The surface this nanobody covers on its target, a cyclophilin-like domain-containing protein from Lactobacillaceae, is made of several loops and short stretches of strand. It mixes aromatic side chains with small and polar ones. All structures and outcomes here are computed, and none is a laboratory measurement.

Target sequence: MKKISIEVQGKLYLAELEESKVSNEIQEQLPLNLKLNRSGSNEYYNSLPKSIKATANGTSHVQPGYIYYFAGSNAFSLNFADLNISPYSVIEIGRIVDSSLIEVLINGPETIDIKITLL

Starting nanobody: QVQLVETGGGLVQAGGSLRLSCAASGNIFSKLFMGWYRQAPGKQRELVAAIGVGGETNYADSVQGRFTISRDNAKNAVYLQMNSLTPEDTAVYFCNAVRFGPGSYKPKYDYWGQGTQVTVSS

Here is the predicted structure of the unmutated complex.
């Protein structure tokens, strides 16, 4: 696991990214500034600036506090709730360590600006 | 515009195997989420298997372990290998392609083939 910080509204939260081929390609794009959109009651997401060439097995059952990559739209996702997204699948690339960020996301606005930095 | 053409359907004995193929037209195949659905007489169309842009797969519980979906982006094709077939697998099988909007897993474009009949005799 590689330690990262996620900055939201001026506050830093600890998270981790996996050391996988997909995650490593995403780590090569750090630091990132992203404007994330809220999707329903489970995630904040947006496209990464560069595409990912690596592949991996995924899951259709997303869980709170996990960080996902969706290949279909090249999307980075912070997840804060349980949801089944079948038939679609996402690739786990990490998790939020500082659980207070999950509460910020649950109660958050339609969009958030984040900065992701490798520690 | 994407056109999808299924082949490989037919009549097969229970316990047998078939391989379905779906050829896609156009130059965006590598960006498409591909799937196989089936519809038996008097039933709703149901998902059989799907394969994402990144190669991630998803299977209906009723076919898990017996069916395998795969894709070949160089040939603009998706395949369904169907093993250990039973009469309950009898249906018209449809190829499906989906393209997503930016940053989203909500479909933006949705394409369907004409279907190919699979009949499994006891």
């Amino acid at each position: 696991m590689k330690k990262i910080s996620i900055e939201v509204q001026g506050k830093l939260y600890l998270a981790e990214l996996e050391e996988s081929k997909v995650s490593n390609e995403i780590q090569e794009q750090l630091p990132l500034n992203l404007k994330l959109n809220r999707s329903g009651s489970n995630e904040y997401y947006n496209s990464l600036p560069k595409s990912i060439k690596a592949t991996a097995n995924g899951t259709s059952h997303v869980q709170p506090g996990y960080i996902y990559y969706f290949a279909g739209s090249n999307a980075f996702s912070l997840n804060f709730a349980d949801l089944n997204i079948s038939p679609y699948s996402v690739i786990e690339i990490g998790r939020i360590v500082d659980s207070s960020l999950i509460e910020v996301l649950i109660n958050g606005p339609e969009t958030i600006d984040i900065k992701i930095t490798l520690l | 515009q994407v056109q999808l053409v299924e082949t490989g359907g037919g009549l097969v004995q229970a316990g047998g195997s078939l391989r379905l193929s779906c050829a896609a037209s156009g130059n965006i195949f590598s960006k498409l989420f591909m799937g196989w659905y089936r519809q038996a007489p008097g039933k709703q169309r149901e998902l059989v298997a799907a394969i994402g842009v990144g190669g991630e797969t998803n299977y209906a519980d009723s076919v898990q372990g017996r069916f395998t979906i795969s894709r070949d982006n160089a040939k603009n094709a998706v395949y369904l290998q169907m093993n250990s077939l039973t009469p309950e697998d009898t249906a018209v099988y449809f190829c499906n392609a989906v393209r997503f909007g930016p940053g989203s897993y909500k479909p933006k474009y949705d394409y369907w083939g004409q279907g190919t009949q699979v009949t499994v005799s006891s």

Residues are numbered sequentially along each chain, without an antibody numbering scheme. The nanobody begins with all three binding loops on the target: Phe33 in CDR1, Val53, Glu56 and Asn58 in CDR2, and Phe100, Gly103, Ser104, Tyr105 and Pro107 in CDR3. Every mutation is made in the binder and compared with the baseline, the best design so far.

## Round 1: CDR3

Problem: Do F100R, P102G and P107R help or hurt predicted binding?

Solution: They hurt badly, and the variant has no reliable placement on the target. In the baseline, Phe100 lies against target Phe70, Gly72 and Tyr88, Pro107 rests on that same tyrosine, and Pro102 hardly reaches the surface. Two charges on an aromatic patch and a floppier loop could both contribute. The starting design stays.

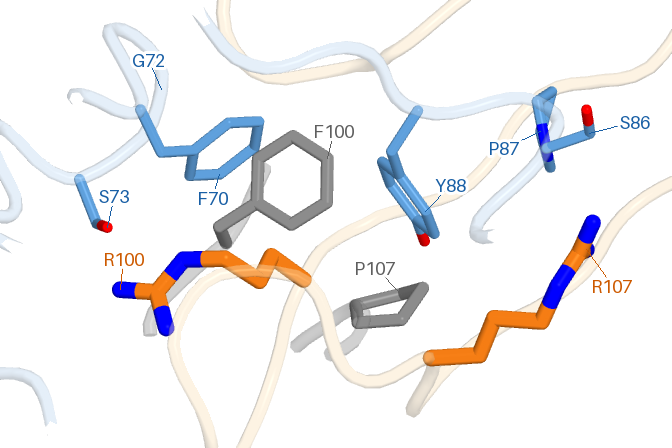
F100R and P107R near target Phe70, Gly72 and Tyr88, with old side chains gray, new ones orange and target residues blue. Each close-up shows one of several predicted models, with close polar atoms joined by dashes; the text follows the consensus of the predictions, so the two can differ.

## Round 2: All three loops

Problem: Would F33P, V53I and P102V make the binder better?

Solution: Probably not; it looks worse, with an uncertain binding position, and is set aside. Baseline Phe33 covers target Pro87 and Tyr88, while Val53 meets target Ala71 and Gly72. Proline removes an aromatic face and isoleucine adds bulk, but neither effect can be separated from the change at peripheral position 102.

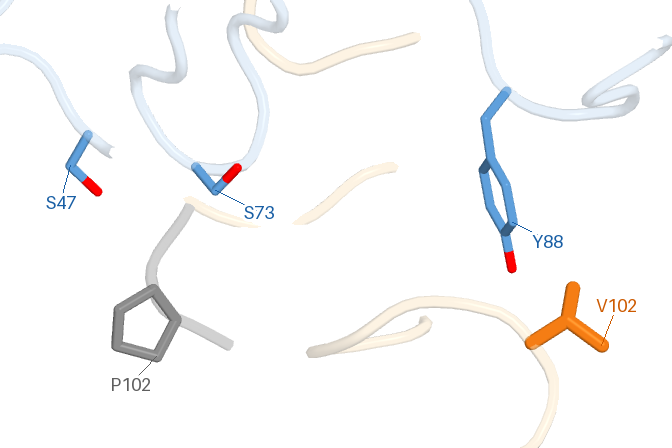
P102V overlaid on the earlier pose, near target Ser47, Ser73 and Tyr88.

## Round 3: Positions 33, 54 and 105

Problem: Would you expect F33W, G54H and Y105T to loosen this binder's hold on the target?

Solution: No, the predicted hold tightens, and all three enter the baseline. Trp33 keeps target Tyr88 and trades target Pro87 for Phe70. His54 settles against target Thr55 and Ala71, which glycine only grazed. Thr105 retains a hydrogen bond to target Glu43 and packing on Phe70, but gives up target Asn42 and Ile85. Elsewhere, binder Ala50 picks up target Pro87, Ser104 picks up target Tyr45, and Glu56 leaves target Ser89. The larger rings at 33 and 54 may outweigh the smaller residue at 105, though no mutation is tested alone.

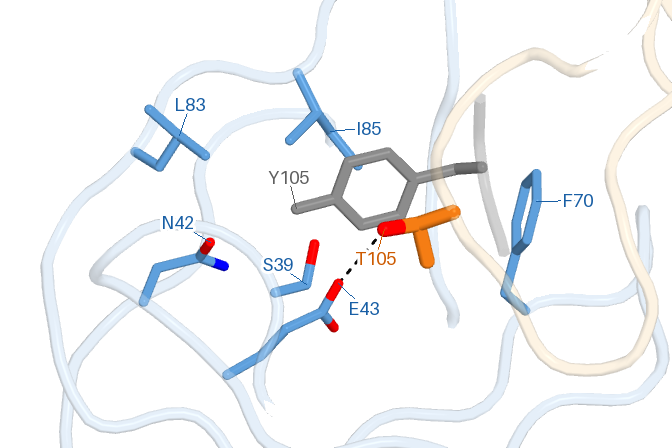
Y105T beside target Asn42, Glu43, Phe70 and Ile85.

## Round 4: The middle of CDR3

Problem: Is predicted binding impaired by G101N, G103Y and T105W?

Solution: Yes, severely; no dependable complex emerges, so the baseline stands. There, Gly101 skims target Ser73, Gly103 forms a backbone-to-backbone hydrogen bond with it, and Thr105 bonds to target Glu43. Replacing two glycines while adding two large rings may distort or crowd the loop.

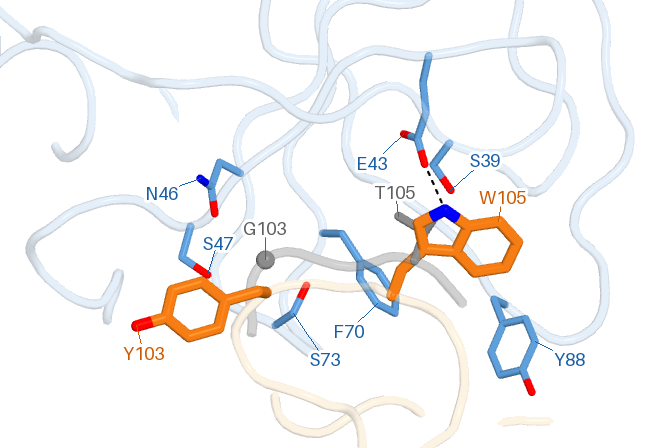
T105W and G103Y near target Glu43, Phe70 and Ser73.

## Round 5: Three asparagines

Problem: Is the H54N, G101N, S104N variant predicted to strengthen or weaken binding?

Solution: It is predicted to weaken it greatly, leaving the pose unresolved, and is dropped. Asparagine offers less packing surface than the His54 ring, which lies on target Thr55 and Ala71. Binder Gly101 and Ser104 both sit by target Ser73, where larger side chains might disturb the backbone. G101N has now appeared in two poor variants, but never alone.

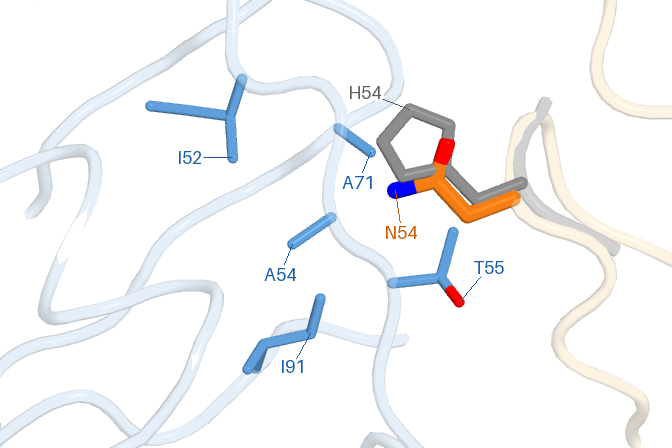
H54N beside target Ile52, Thr55 and Ala71.

## Round 6: CDR1 and CDR3

Problem: Do W33N, G103Y and K106H help or hurt in the prediction?

Solution: They hurt a great deal, and the baseline is kept. The mutations remove Trp33's ring from target Phe70 and Tyr88, enlarge Gly103 beside target Ser73, and shorten Lys106, which touches target Ser39. Lost aromatic packing is a plausible cause, but the new pose is too uncertain to show it.

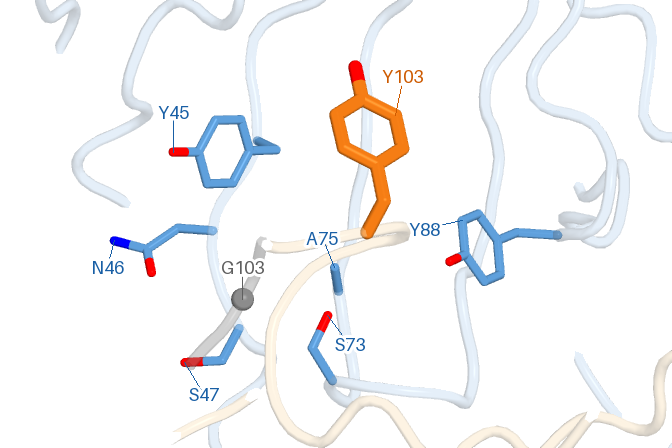
G103Y overlaid on the earlier pose, near target Tyr45, Ser47 and Ser73.

## Round 7: Position 104

Problem: Would S104D make the binder better?

Solution: Probably not; it looks worse, so serine stays. Asp104 preserves the backbone hydrogen bond to target Ser73 but loses serine's packing on target Tyr45. Neighboring binder Thr105 exchanges its contact with target Phe70 for one with Tyr45. A negative charge may be unwelcome on a loop that runs past target Glu43.

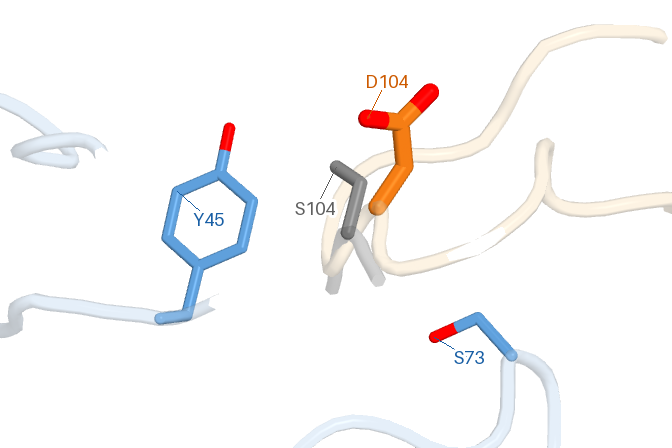
S104D beside target Tyr45 and Ser73.

## Round 8: Position 100

Problem: Would you expect F100H to loosen the binder's hold?

Solution: Yes, the modelled hold loosens, and phenylalanine is retained. Phe100 nestles against target Phe70 and Tyr88, whereas His100 makes no lasting contact and the binder adopts a different pose. This single change suggests that a ring is not enough here: the patch seems to want a nonpolar one.

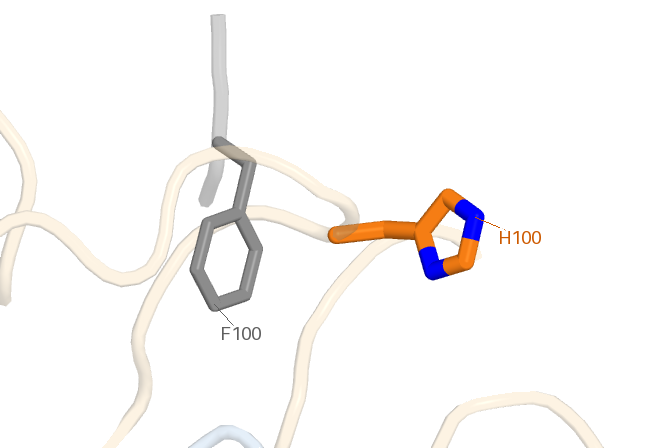
F100H with the old binder overlaid on the new pose, where no target residue is close enough to draw.

## Round 9: Position 58

Problem: Is predicted binding impaired by N58R?

Solution: Yes, it is impaired, and asparagine remains. Binder Asn58 hydrogen-bonds to the backbone of target Pro87. Arginine instead packs on that proline and bonds to target Ser86, while binder Lys106 gains a salt bridge to target Glu43. However, binder Ala50 loses target Pro87 and Val53 loses target Gly72. The long side chain may unseat CDR2, costing more than the new contacts return.

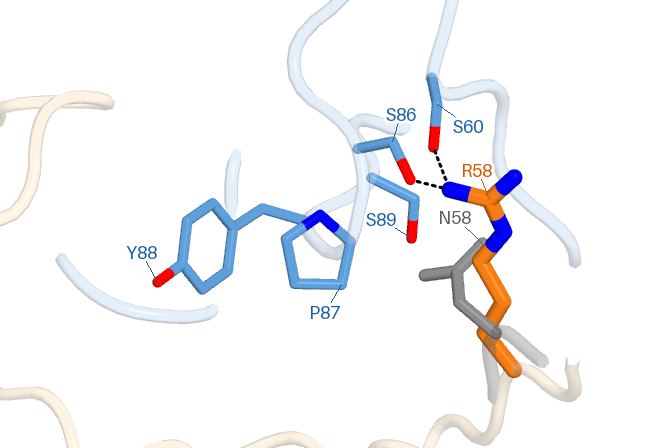
N58R near target Ser60, Ser86 and Pro87.

## Round 10: Positions 53, 102 and 105

Problem: Is the V53T, P102V, T105Y variant predicted to strengthen or weaken binding?

Solution: It is predicted to strengthen it and becomes the baseline. The restored Tyr105 packs on target Glu43, Phe70 and Ile85, without threonine's hydrogen bond in this structure. Thr53 only brushes target Ala71 and Gly72, where valine packed, and Val102 stays peripheral. Binder Trp33 gains target Gly72, and His54 exchanges packing on target Thr55 for hydrogen bonds to the backbones of target Ile52 and Ala56. Binder Gly103 loses its backbone-to-backbone bond with target Ser73. Better seating of CDR2 and wider coverage at 105 may both contribute.

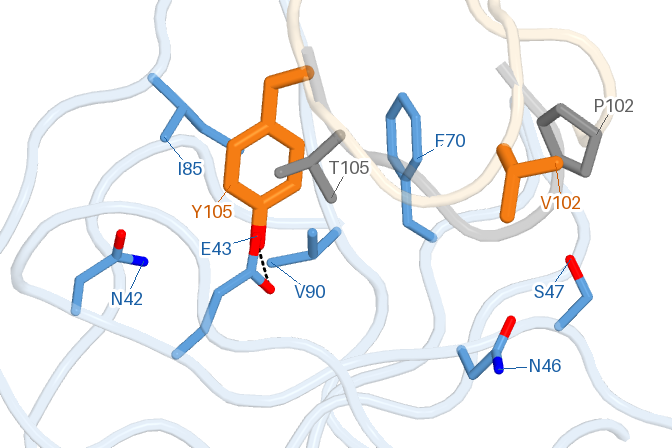
T105Y and P102V near target Glu43, Ser47, Phe70 and Ile85.

## Round 11: Position 103

Problem: Does G103H help or hurt predicted binding?

Solution: It helps, and is carried forward. Gly103 offers only a backbone hydrogen bond, to target Ser73. His103 instead bonds to target Tyr45, and binder Ser104 gains a hydrogen bond to target Glu43. The position evidently has room for a polar ring, so bulk alone is a doubtful explanation for the earlier G103Y variants, which also carried other mutations.

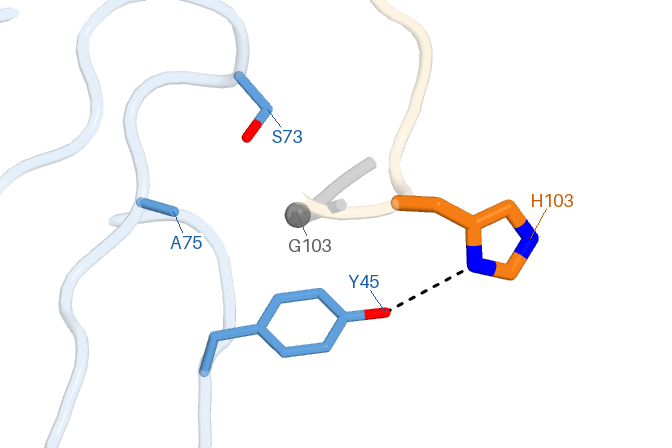
G103H beside target Tyr45, Ser73 and Ala75.

## Round 12: Position 53

Problem: Would T53I make the binder better?

Solution: Probably not; it looks far worse, and threonine stays. Ile53 packs on target Ala71, which Thr53 merely grazes, and binder His54 adds a hydrogen bond to the backbone of target Ala54. These gains do not explain the drop. Since the smaller valine and threonine both appear in baselines, space may be limited here.

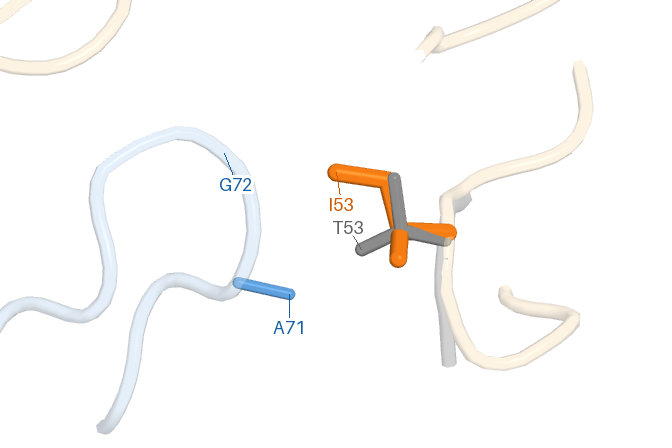
T53I beside target Ala71 and Gly72.

## Round 13: CDR1 and CDR2

Problem: Would you expect W33P, T53I and H54Y to loosen the binder's hold?

Solution: Yes, the predicted hold loosens sharply, with no trustworthy pose, and the variant is discarded. Proline removes the tryptophan spanning target Phe70, Gly72, Tyr88 and Ser89. Tyrosine may not reproduce histidine's hydrogen bond to the backbone of target Ile52. T53I is very costly by itself, so the harm from the other two is unknown.

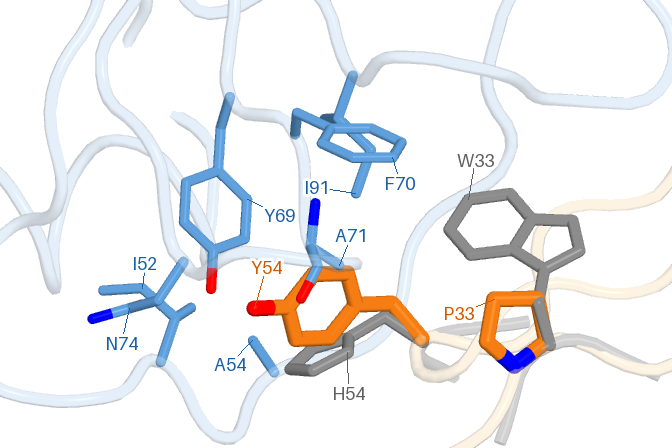
H54Y and W33P overlaid on the earlier pose, near target Ile52, Phe70 and Ala71.

## Round 14: Positions 104, 105 and 107

Problem: Is modelled binding impaired by S104P, Y105W and P107K?

Solution: Yes, heavily; the binder cannot be placed with confidence, and the baseline holds. In it, Ser104 and Tyr105 both hydrogen-bond to target Glu43, Tyr105 also covers target Phe70, Ile85 and Val90, and Pro107 leans on target Tyr88. The mutations remove both hydroxyls and move a rigid proline within the loop, possibly undoing this arrangement.

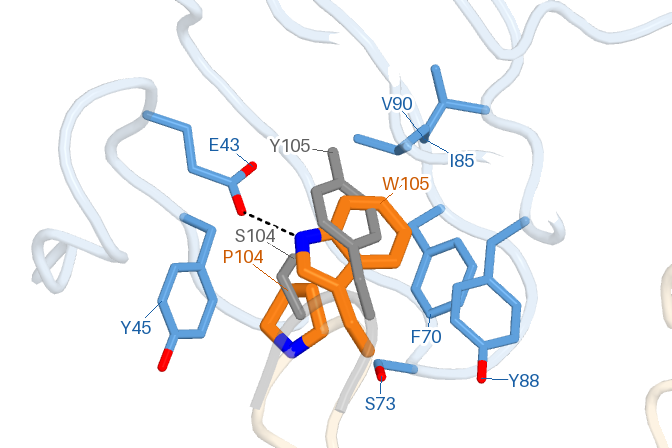
Y105W and S104P near target Glu43, Phe70, Ile85 and Val90.

## Round 15: Position 55

Problem: Is the G55L variant predicted to strengthen or weaken binding?

Solution: It is predicted to strengthen it, and leucine joins the baseline. Binder Gly55 scarcely meets target Ala56 and Asn57, while leucine reaches target Thr55 and packs against it. Binder Val98 also gains contact with target Tyr88. The nonpolar side chain probably covers surface that glycine leaves bare.

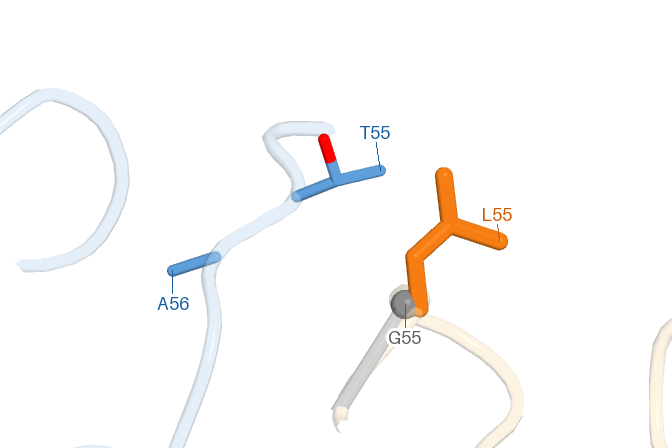
G55L beside target Thr55 and Ala56.

## Round 16: Positions 56, 98 and 100

Problem: Do E56Y, V98G and F100T help or hurt predicted binding?

Solution: They hurt severely, yielding no convincing complex, and are not kept. Baseline Glu56 lies against target Ser89 and Ile91, and Val98 and Phe100 both rest on target Tyr88. Shrinking the latter two likely strips cover from the aromatic patch, in keeping with F100H. The effect of E56Y cannot be separated out.

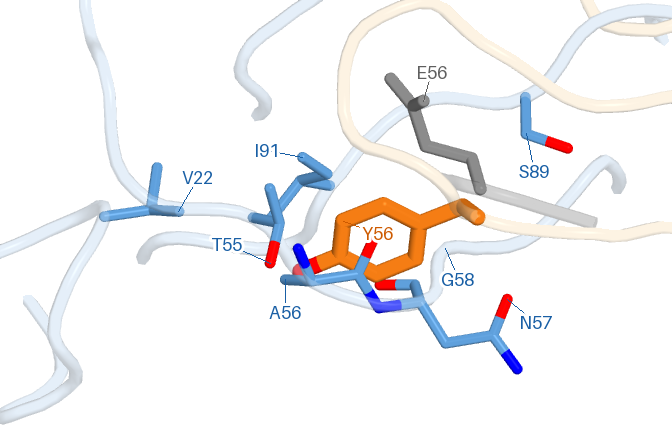
E56Y overlaid on the earlier pose, near target Asn57, Ser89 and Ile91.

## What this target wants

The best design comes from round 15. It carries F33W, V53T, G54H, G55L, P102V and G103H, with Tyr105 restored. Its interface is confidently modelled, and it is predicted to bind far better than the start.

Final nanobody: QVQLVETGGGLVQAGGSLRLSCAASGNIFSKLWMGWYRQAPGKQRELVAAIGTHLETNYADSVQGRFTISRDNAKNAVYLQMNSLTPEDTAVYFCNAVRFGVHSYKPKYDYWGQGTQVTVSS

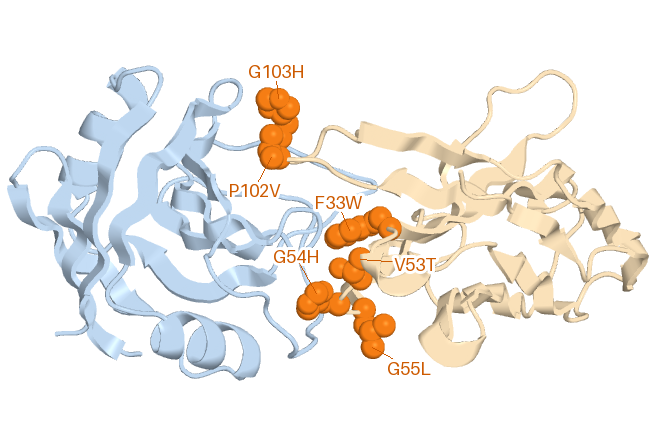
The final complex, with the target pale blue, the binder pale orange and side chains that differ from the start as orange spheres.

The predictions favor nonpolar cover for target Phe70 and Tyr88. Binder Trp33 and Phe100 reach both, with Val98 and Pro107 adding to the packing on the tyrosine. Beside this patch, they favor uncharged hydrogen-bonding groups in CDR3: His103 for target Tyr45, and Ser104 and Tyr105 for target Glu43. The Tyr105 ring also covers target Phe70, Ile85 and Val90.

In CDR2, the favored set is a compact residue at 53, His54 bonding to the target backbone, Leu55 against target Thr55, and Asn58 bonding to target Ser60, Ser86 and the Pro87 backbone. Support is most direct for Leu55, Asn58, Phe100, His103, Ser104 and Thr53, each compared with one alternative in a single mutation.

The predictions argue against isoleucine at binder position 53, arginine at 58, histidine at 100 and aspartate at 104. Removing the aromatic ring at 33, or placing asparagine at 101 or tryptophan at 105, also looks risky, though those changes appear only in combinations.